# Fitting an antibody Fv to an IrrE-like domain

This site poses a mixed chemical problem: its leucines and isoleucines lie among glutamates, so a binder must cover greasy surface without burying unpaired charges. The target is an IrrE N-terminal-like domain-containing protein from Carnobacteriaceae.

Target sequence: MSERITELIEGLYNQYGTLDPFALVEHAGIDLHYVPYLDNPMGQYLKLVGTPTILLSDTLEGSPERFFVLSHELHHALEHEDICSYYTLNSLSRSKMEQEANKFAAAMCLNLYIEEQEKLPETTVDLLNEYGVPLQLSEILL

Starting Fv: VH: QVQLQESGPGLVKPSQTLSLTCSFSGFSLDDNLIGAGWIRQPSGKGLEWLAYIMLFFSKYYNPSLKSRLTISKDTSKNQVSLKITSVTAADTAVYFCARGENFVIDYWGQGTLVTVSS VL: DIQMTQSTSSLSASVGDRVTITCRASQRISNFLAWYQQKPGKAVKLLIYYASNLQSGVPSRFSGSGSGTDYTLTISSLQQEDFATYFCQQFLYLPWTFGQGTKLEIK

A model of the two together, with the target as the first chain:
Amino acid sequence: MSERITELIEGLYNQYGTLDPFALVEHAGIDLHYVPYLDNPMGQYLKLVGTPTILLSDTLEGSPERFFVLSHELHHALEHEDICSYYTLNSLSRSKMEQEANKFAAAMCLNLYIEEQEKLPETTVDLLNEYGVPLQLSEILL
Amino acid sequence: QVQLQESGPGLVKPSQTLSLTCSFSGFSLDDNLIGAGWIRQPSGKGLEWLAYIMLFFSKYYNPSLKSRLTISKDTSKNQVSLKITSVTAADTAVYFCARGENFVIDYWGQGTLVTVSS
Amino acid sequence: DIQMTQSTSSLSASVGDRVTITCRASQRISNFLAWYQQKPGKAVKLLIYYASNLQSGVPSRFSGSGSGTDYTLTISSLQQEDFATYFCQQFLYLPWTFGQGTKLEIK
């Protein structure tokens, strides 16, 4: 797991006292909107004029997957604050960033599960059911 | 060779803060699947888990003591520290540091006695 | 908190004996159980993790079994170096909790 993911998660917890991605985007001043026109991808980070924005598919409303998808987009929001990183990206670097965003999101959801449930997940299905973490990513963590 | 060495004050006065450090060798705390933690044993009593730090510096505390505990990790020194605020005689115990892999504690230190007394 | 109960606090046995030590959890822990050996003057040693997996470097005479709430540690042929205190730990629920220990003594 990358040292950068560790720094991000620790920084978020030290600064805000939570790893709940919905609370974190609110504290970070990132606008969050559910929209009907997203389906693949189910989430998107935008840095528009004004406030940084995350869009989620409205099919995610009320679903466990909203936690994983939002955490994935939050990673992009944290990593894209640096102007240089955007202009230096190539196709290999973008694929690596998507892998890192997935690892970050899975790690966030695992830590949130343990904090909220006061227990370890017994199987990868527990993280899927609570936060929509894909089984393959949970198997890497567990 | 995995080795864990506790360092502590020996004697602490009531109401003060107890500080403990564990130094690790033979592995790196910079591995996110490697955790570290603290367990104590008061004289004549059972073992009590205090805290564990793992997975991107996430910190897990015994809920009954959470308000008084702080665990921290210094990867550059390969050390883990524990602080317990507002100590009383009930905090007198042997304190063990521990290492884990994927939440399974696999190595323990020898333990260090801390006595809380006026 | 999950109570871990070792019903026997002390057990006497002879070299060569088959020994079983039991541990009961106050609710299901789904095999999130470890067994440890503690000797005076030595660091605590992990023997068994996830109820039945033998830790590397631990002799094959040690084995673990059980499920749900009831777990056992078995030493198939007791050796001189096996006289120690043995305790279980659950690591499913926070706080992690330990059994009070079973002291295995020479008969």
């Amino acid at each position: 797991m990358s040292e950068r993911i560790t720094e991000l998660i620790e920084g978020l917890y030290n600064q805000y006292g939570t790893l709940d991605p919905f609370a974190l985007v609110e504290h970070a001043g990132i606008d969050l909107h559910y929209v009907p026109y997203l389906d693949n991808p189910m989430g998107q980070y935008l840095k528009l004029v004004g406030t940084p924005t995350i869009l989620l598919s409205d099919t995610l409303e009320g679903s466990p997957e909203r936690f994983f998808v939002l955490s994935h987009e939050l990673h992009h929001a944290l990593e894209h604050e640096d102007i240089c990183s955007y202009y230096t990206l190539n196709s290999l670097s973008r694929s690596k960033m998507e892998q890192e965003a997935n690892k970050f999101a899975a790690a966030m959801c695992l830590n949130l599960y343990i904090e909220e449930q006061e227990k370890l997940p017994e199987t990868t299905v527990d993280l899927l059911n609570e936060y929509g973490v894909p089984l393959q990513l949970s198997e890497i963590l567990l | 060779q995995v080795q864990l060495q506790e360092s502590g004050p020996g004697l602490v006065k009531p109401s003060q803060t107890l500080s403990l450090t564990c130094s690790f060798s033979g592995f790196s705390l910079d591995d996110n699947l490697i955790g570290a933690g603290w367990i104590r044993q008061p004289s004549g009593k059972g073992l009590e888990w205090l805290a564990y730090i793992m997975l991107f510096f996430s910190k897990y505390y015994n809920p009954s003591l959470k308000s008084r505990l702080t665990i921290s990790k210094d990867t550059s020194k390969n050390q883990v520290s524990l602080k317990i605020t507002s100590v009383t005689a009930a905090d007198t115990a042997v304190y063990f540091c521990a290492r884990g892999e994927n939440f399974v504690i696999d190595y323990w230190g020898q333990g260090t006695l801390v006595t809380v007394s006026s | 908190d999950i109570q871990m109960t070792q019903s026997t606090s002390s057990l006497s046995a002879s070299v060569g004996d088959r020994v079983t030590i039991t541990c009961r959890a106050s609710q299901r822990i789904s095999n999130f159980l470890a067994w440890y050996q503690q000797k005076p003057g030595k660091a605590v040693k992990l023997l068994i993790y996830y109820a039945s997996n033998l830790q590397s470097g631990v002799p094959s005479r040690f084995s673990g079994s059980g499920s749900g709430t009831d777990y056992t540690l078995t030493i198939s042929s007791l050796q001189q170096e096996d006289f120690a205190t043995y305790f279980c730990q659950q690591f499913l629920y926070l706080p992690w909790t330990f059994g009070q220990g079973t002291k295995l003594e020479i008969k």

Every structure and binding outcome here came from computation rather than experiment. The prefixes H: and L: mark the binder's heavy and light chains, and unprefixed residues belong to the target. Numbering is sequential along each chain. The incumbent is the best design so far.

## Trial 1: L:L92K

What L:L92K did, basically, was sharply reduce predicted binding. In CDR-L3, the leucine had rested against K119, L120 and E122, with a backbone-to-backbone hydrogen bond to L120. The lysine variant could not be placed reliably. A charge beside K119 and greasy L120 may have been unwelcome, even with E122 nearby.

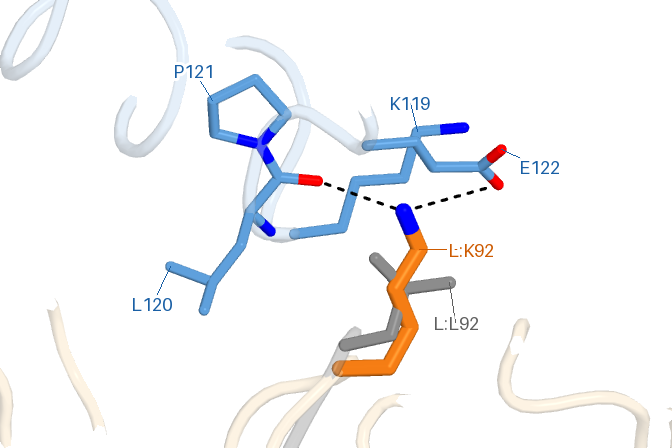
L:L92K beside K119, L120 and E122, with the old side chain gray, the new one orange and target residues blue. Here and below, any dashes link polar atoms that lie close in one sampled model; the text follows the consensus of the predictions, so the two can differ.

## Trial 2: L:F32Y

The L:F32Y variant showed better predicted binding and became the incumbent. This CDR-L1 ring still lay against L120 and E122, while tyrosine added hydrogen bonds to the backbone of P121 and E122, presumably through its hydroxyl. The pose also shifted and H:K59 gained a salt bridge to E10, so the benefit may not have been purely local.

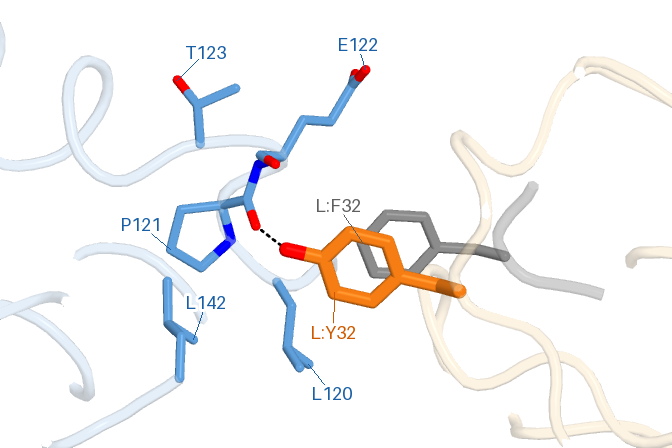
L:F32Y beside L120, P121 and E122.

## Trial 3: L:Y32G

The L:Y32G mutation severely compromised predicted affinity, and no dependable complex emerged. Glycine has no side chain to cover L120 or reach the target backbone, which probably explained the loss.

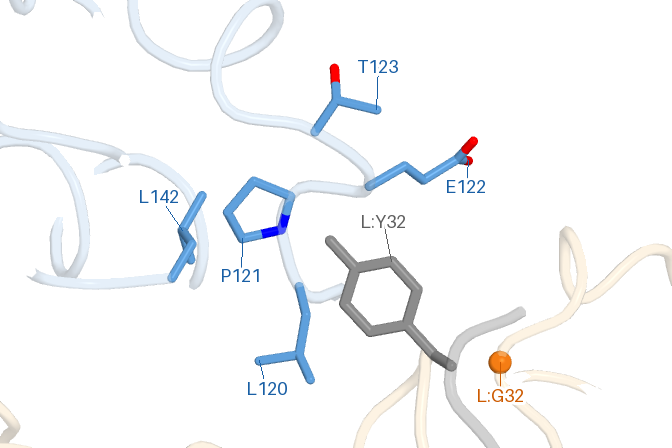
L:Y32G beside L120, P121 and E122.

## Trial 4: H:F103Y/L:Y32F/L:F91Y

Introduced into the incumbent, H:F103Y/L:Y32F/L:F91Y produced essentially no net change in predicted binding and was not kept. In CDR-H3, H:Y103 held L120 but let go of L110 and I114. L:F32 lacked the tyrosine's hydrogen bonds, and L:91 in CDR-L3 only grazed L120 with either ring. H:F56 picked up L141, but the contacts did not clearly explain why the losses were tolerated.

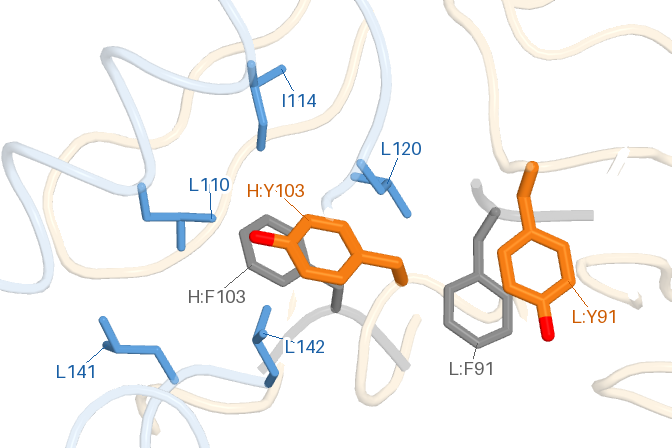
H:F103Y/L:F91Y beside L110, I114 and L120.

## Trial 5: H:N102Y

For H:N102Y, predicted affinity was far lower than the incumbent's. The CDR-H3 asparagine had skimmed I140, L141 and L142, whereas tyrosine pressed against L141 and L142. Its neighbor H:F103 lost L110, and H:F56 traded F104 for I5. The bulkier ring may have disturbed the surrounding fit, though these changes hardly explained so large a drop.

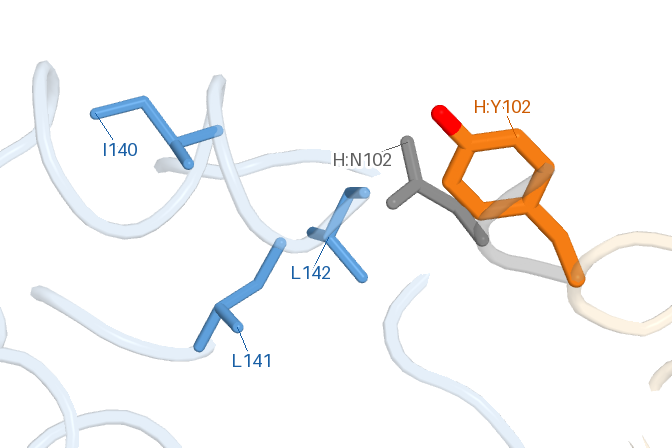
H:N102Y beside I140, L141 and L142.

## Trial 6: H:S58N/H:F103L/L:L92Y

The prediction for H:S58N/H:F103L/L:L92Y was greatly impaired binding. Previously, H:S58 in CDR-H2 had hydrogen-bonded to N111, H:F103 had covered L110, I114 and L120, and L:L92 had sat against the loop around L120. With no trustworthy pose for the variant, blame could not be assigned to any one mutation.

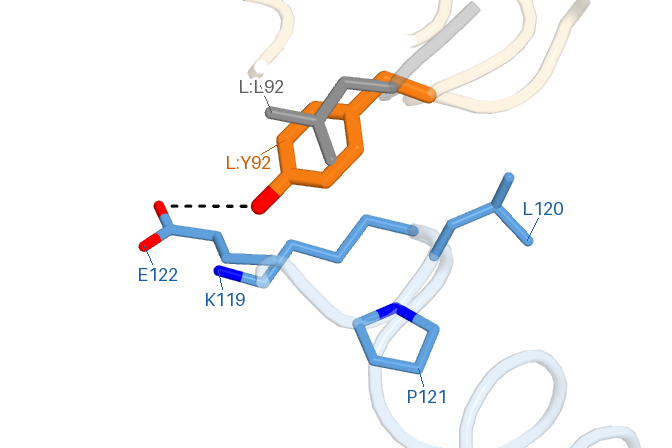
L:L92Y beside K119, L120 and E122.

## Trial 7: L:Y32L

What L:Y32L did was cut predicted binding steeply, leaving the pose uncertain. Leucine is hydrophobic but lacks the flat face that had met L120 and E122. Since phenylalanine was tolerated and glycine was not, this position seemed to need an aromatic ring.

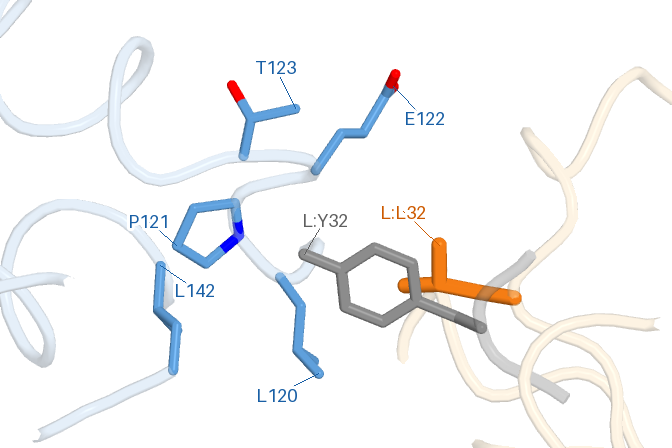
L:Y32L beside L120, P121 and E122.

## Trial 8: L:L92I

The L:L92I variant showed poorer modelled binding. Isoleucine preserved the backbone hydrogen bond to L120 and the packing against L120 and E122, but lost K119. Branching closer to the backbone probably made it a worse match for this loop.

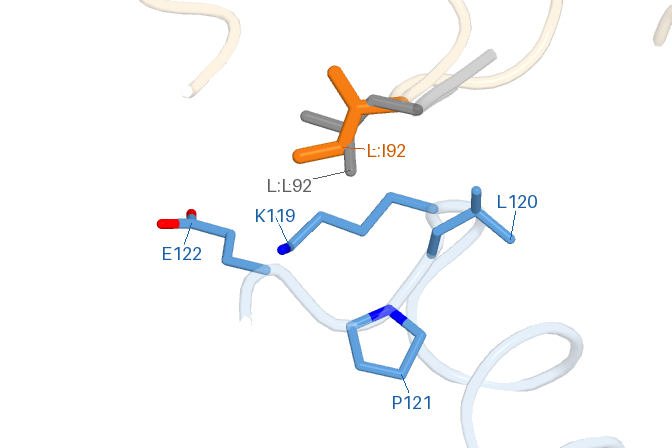
L:L92I beside K119, L120 and E122.

## Trial 9: H:S58L/L:Y32F

The H:S58L/L:Y32F pair boosted predicted affinity and was carried forward. Serine had offered a hydrogen bond to N111. Leucine bonded to N111 through its backbone while its side chain settled among E10, Y13, L19 and E115, and the pose shifted. L:F32 gave up the hydrogen bonds to P121 and E122.

Because L:Y32F restored the starting residue, the new incumbent differed from the start only by H:S58L. Its advantage over the start therefore belonged to that leucine, probably through burial against Y13, L19 and the glutamates' methylene groups.

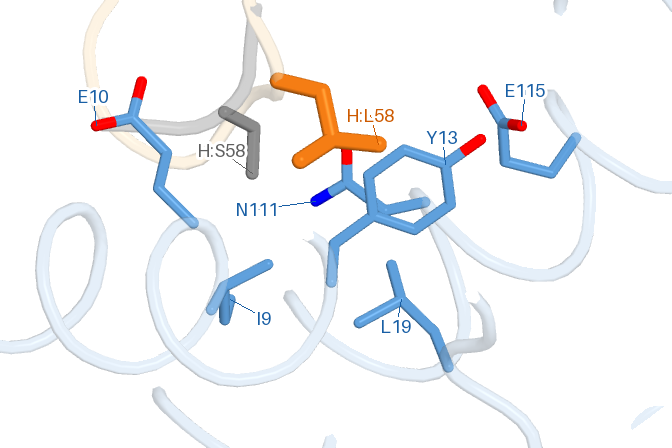
H:S58L beside E10, Y13, L19, N111 and E115.

## Trial 10: H:F103W

Placed in the incumbent, H:F103W left computed binding about where it was and was not adopted. Phenylalanine had contacted L120 and L142, while tryptophan contacted L120 and I114, apparently an even hydrophobic trade.

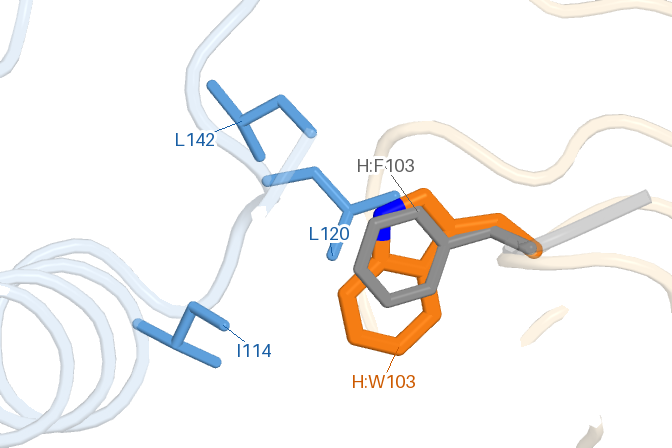
H:F103W beside I114, L120 and L142.

## Trial 11: H:L55Y/L:S30R

For H:L55Y/L:S30R, predicted affinity was similar, so the incumbent stood. In CDR-H2, tyrosine met S2 and E3 just as leucine had. In CDR-L1, arginine replaced serine's hydrogen bond to E122 with a salt bridge. Such pairs often barely repay the cost of shedding water, which may have applied here.

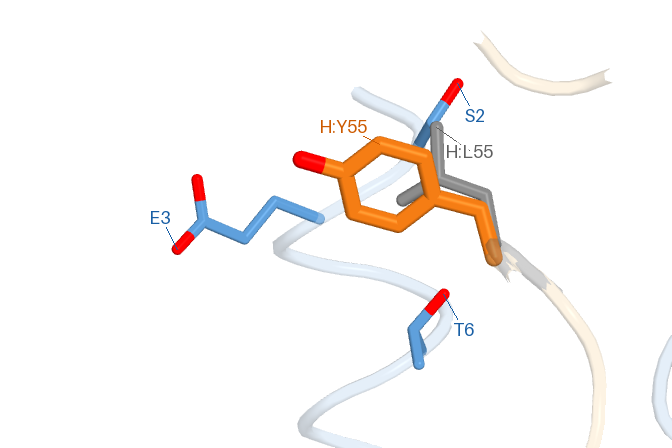
H:L55Y beside S2, E3 and T6.

## Trial 12: H:N102P/L:F91T

Modelling H:N102P/L:F91T gave strongly impaired binding. Both positions made only glancing contact before and after. Elsewhere, H:L58 lost its packing against E115, L:S30 against E122 and L:L92 against L120, although H:K59 regained its salt bridge to E10. Proline's rigidity or removal of the L:91 ring may have reshaped the binding loops.

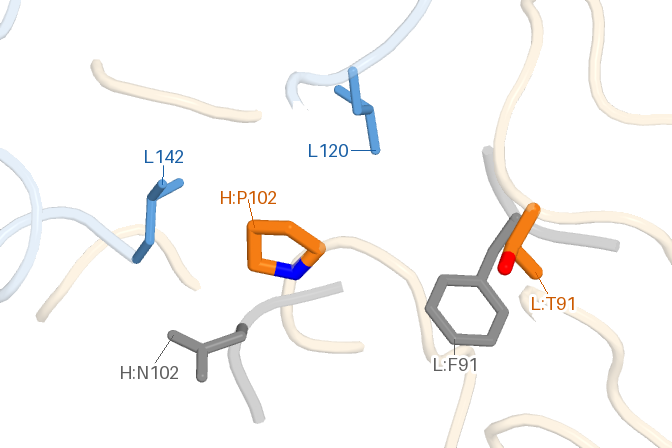
H:N102P/L:F91T beside L120 and L142.

## Trial 13: H:F56V/H:K59I/L:W96R

What H:F56V/H:K59I/L:W96R did was reduce expected binding. In CDR-H2, H:F56 had reached I5, A107 and L141, whereas valine, in a shifted pose, lay against M1 and S2. H:I59 gained packing against E10 and a backbone hydrogen bond to N111. L:96 in CDR-L3 had no consistent target contact either way. Losing the H:56 ring was a plausible cause, but it was not tested alone.

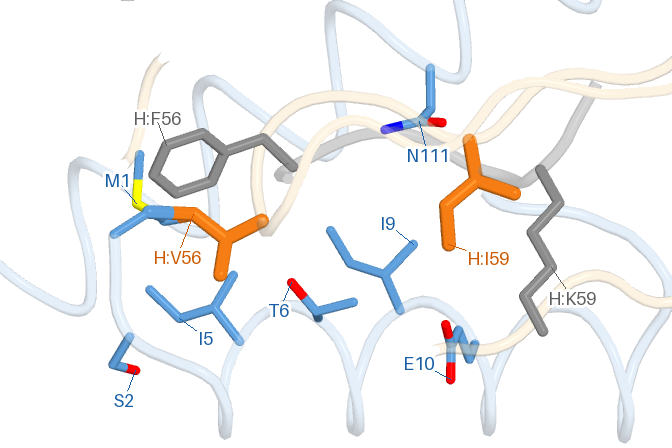
H:F56V/H:K59I beside M1, S2, I5, E10 and N111.

## Trial 14: H:N32L/H:F57V/H:F103W

The H:N32L/H:F57V/H:F103W variant showed better predicted binding and became the incumbent. H:32 in CDR-H1 still only brushed I140, and valine at H:57 in CDR-H2 gave up the ring's packing against L110 and I114. H:W103 held L120 and hydrogen-bonded to the backbone of L141. Meanwhile H:L33 reached L142, and framework residue H:K73 formed a salt bridge with E3.

H:F103W alone had been neutral, so the gain apparently needed at least one companion mutation. Perhaps the smaller H:57 let its neighbors settle differently.

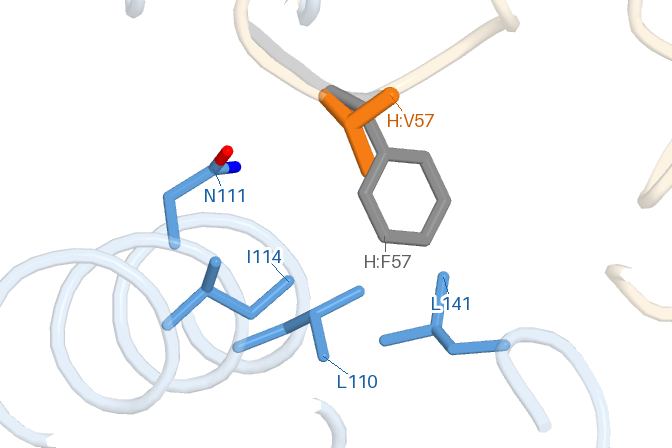
H:F57V beside L110, N111 and I114.

## Trial 15: H:L33Y/H:V57S/L:L94V

The H:L33Y/H:V57S/L:L94V combination badly compromised predicted affinity. In CDR-H1, H:L33 had spanned I140, L141 and L142, but tyrosine retained only I140. H:57 stayed marginal, L:94 in CDR-L3 kept its backbone hydrogen bond to E118, and the H:K73 salt bridge disappeared. Poorer coverage of the target's hydrophobic C-terminus may have contributed, though the mutations were not separated.

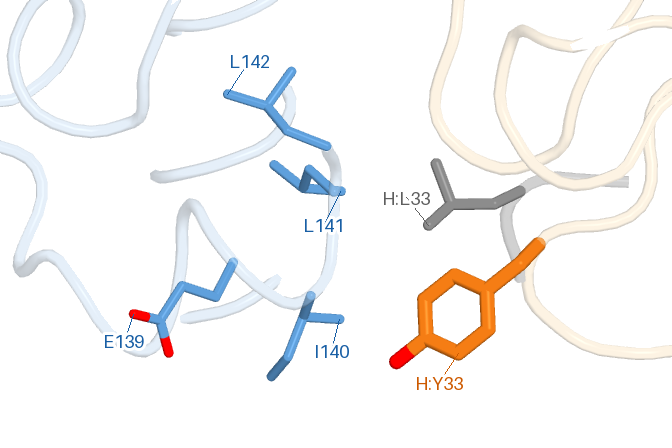
H:L33Y beside I140, L141 and L142.

## Trial 16: H:L58Q

Introduced into the incumbent, H:L58Q produced a large loss in predicted binding. Leucine had nestled among I9, E10, Y13, L19 and E115. Glutamine instead leaned on N111 and hydrogen-bonded to E115, which apparently could not compensate for vacating the nonpolar patch.

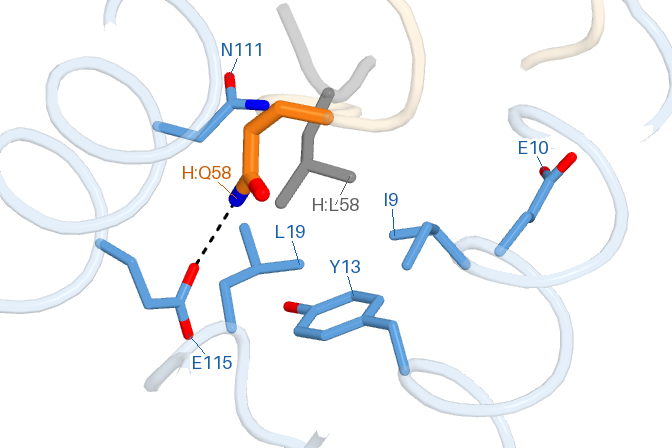
H:L58Q beside I9, Y13, L19, N111 and E115.

## The resulting design and what the target wants

The trial 14 design was best overall, with far better predicted binding than the start and a confidently modelled interface. It carried H:N32L/H:F57V/H:S58L/H:F103W and the starting light chain.

Final Fv: VH: QVQLQESGPGLVKPSQTLSLTCSFSGFSLDDLLIGAGWIRQPSGKGLEWLAYIMLFVLKYYNPSLKSRLTISKDTSKNQVSLKITSVTAADTAVYFCARGENWVIDYWGQGTLVTVSS VL: DIQMTQSTSSLSASVGDRVTITCRASQRISNFLAWYQQKPGKAVKLLIYYASNLQSGVPSRFSGSGSGTDYTLTISSLQQEDFATYFCQQFLYLPWTFGQGTKLEIK

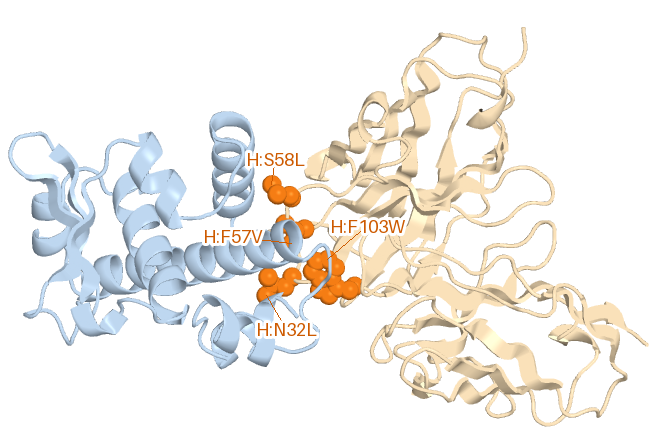
The whole final complex, with the target pale blue, the binder pale orange and side chains differing from the start as orange spheres.

On the heavy chain, the predictions favored well-fitted hydrophobic residues: leucine at H:58 against I9, Y13 and L19, and an aromatic at H:103 against L120. Less directly, combined mutations supported phenylalanine at H:56 against I5 and A107, and leucine at H:33 along the C-terminus. On the light chain, they favored an aromatic at L:32 and leucine at L:92, with the backbones of L:92 and L:94 hydrogen-bonded to L120 and E118.

They disfavored glutamine at H:58, lysine or isoleucine at L:92, removal of the L:32 ring, and tyrosine at H:102. Overall, the predictions favored matching the shape of the nonpolar patches, and an added hydrogen bond or salt bridge was no guarantee of a gain.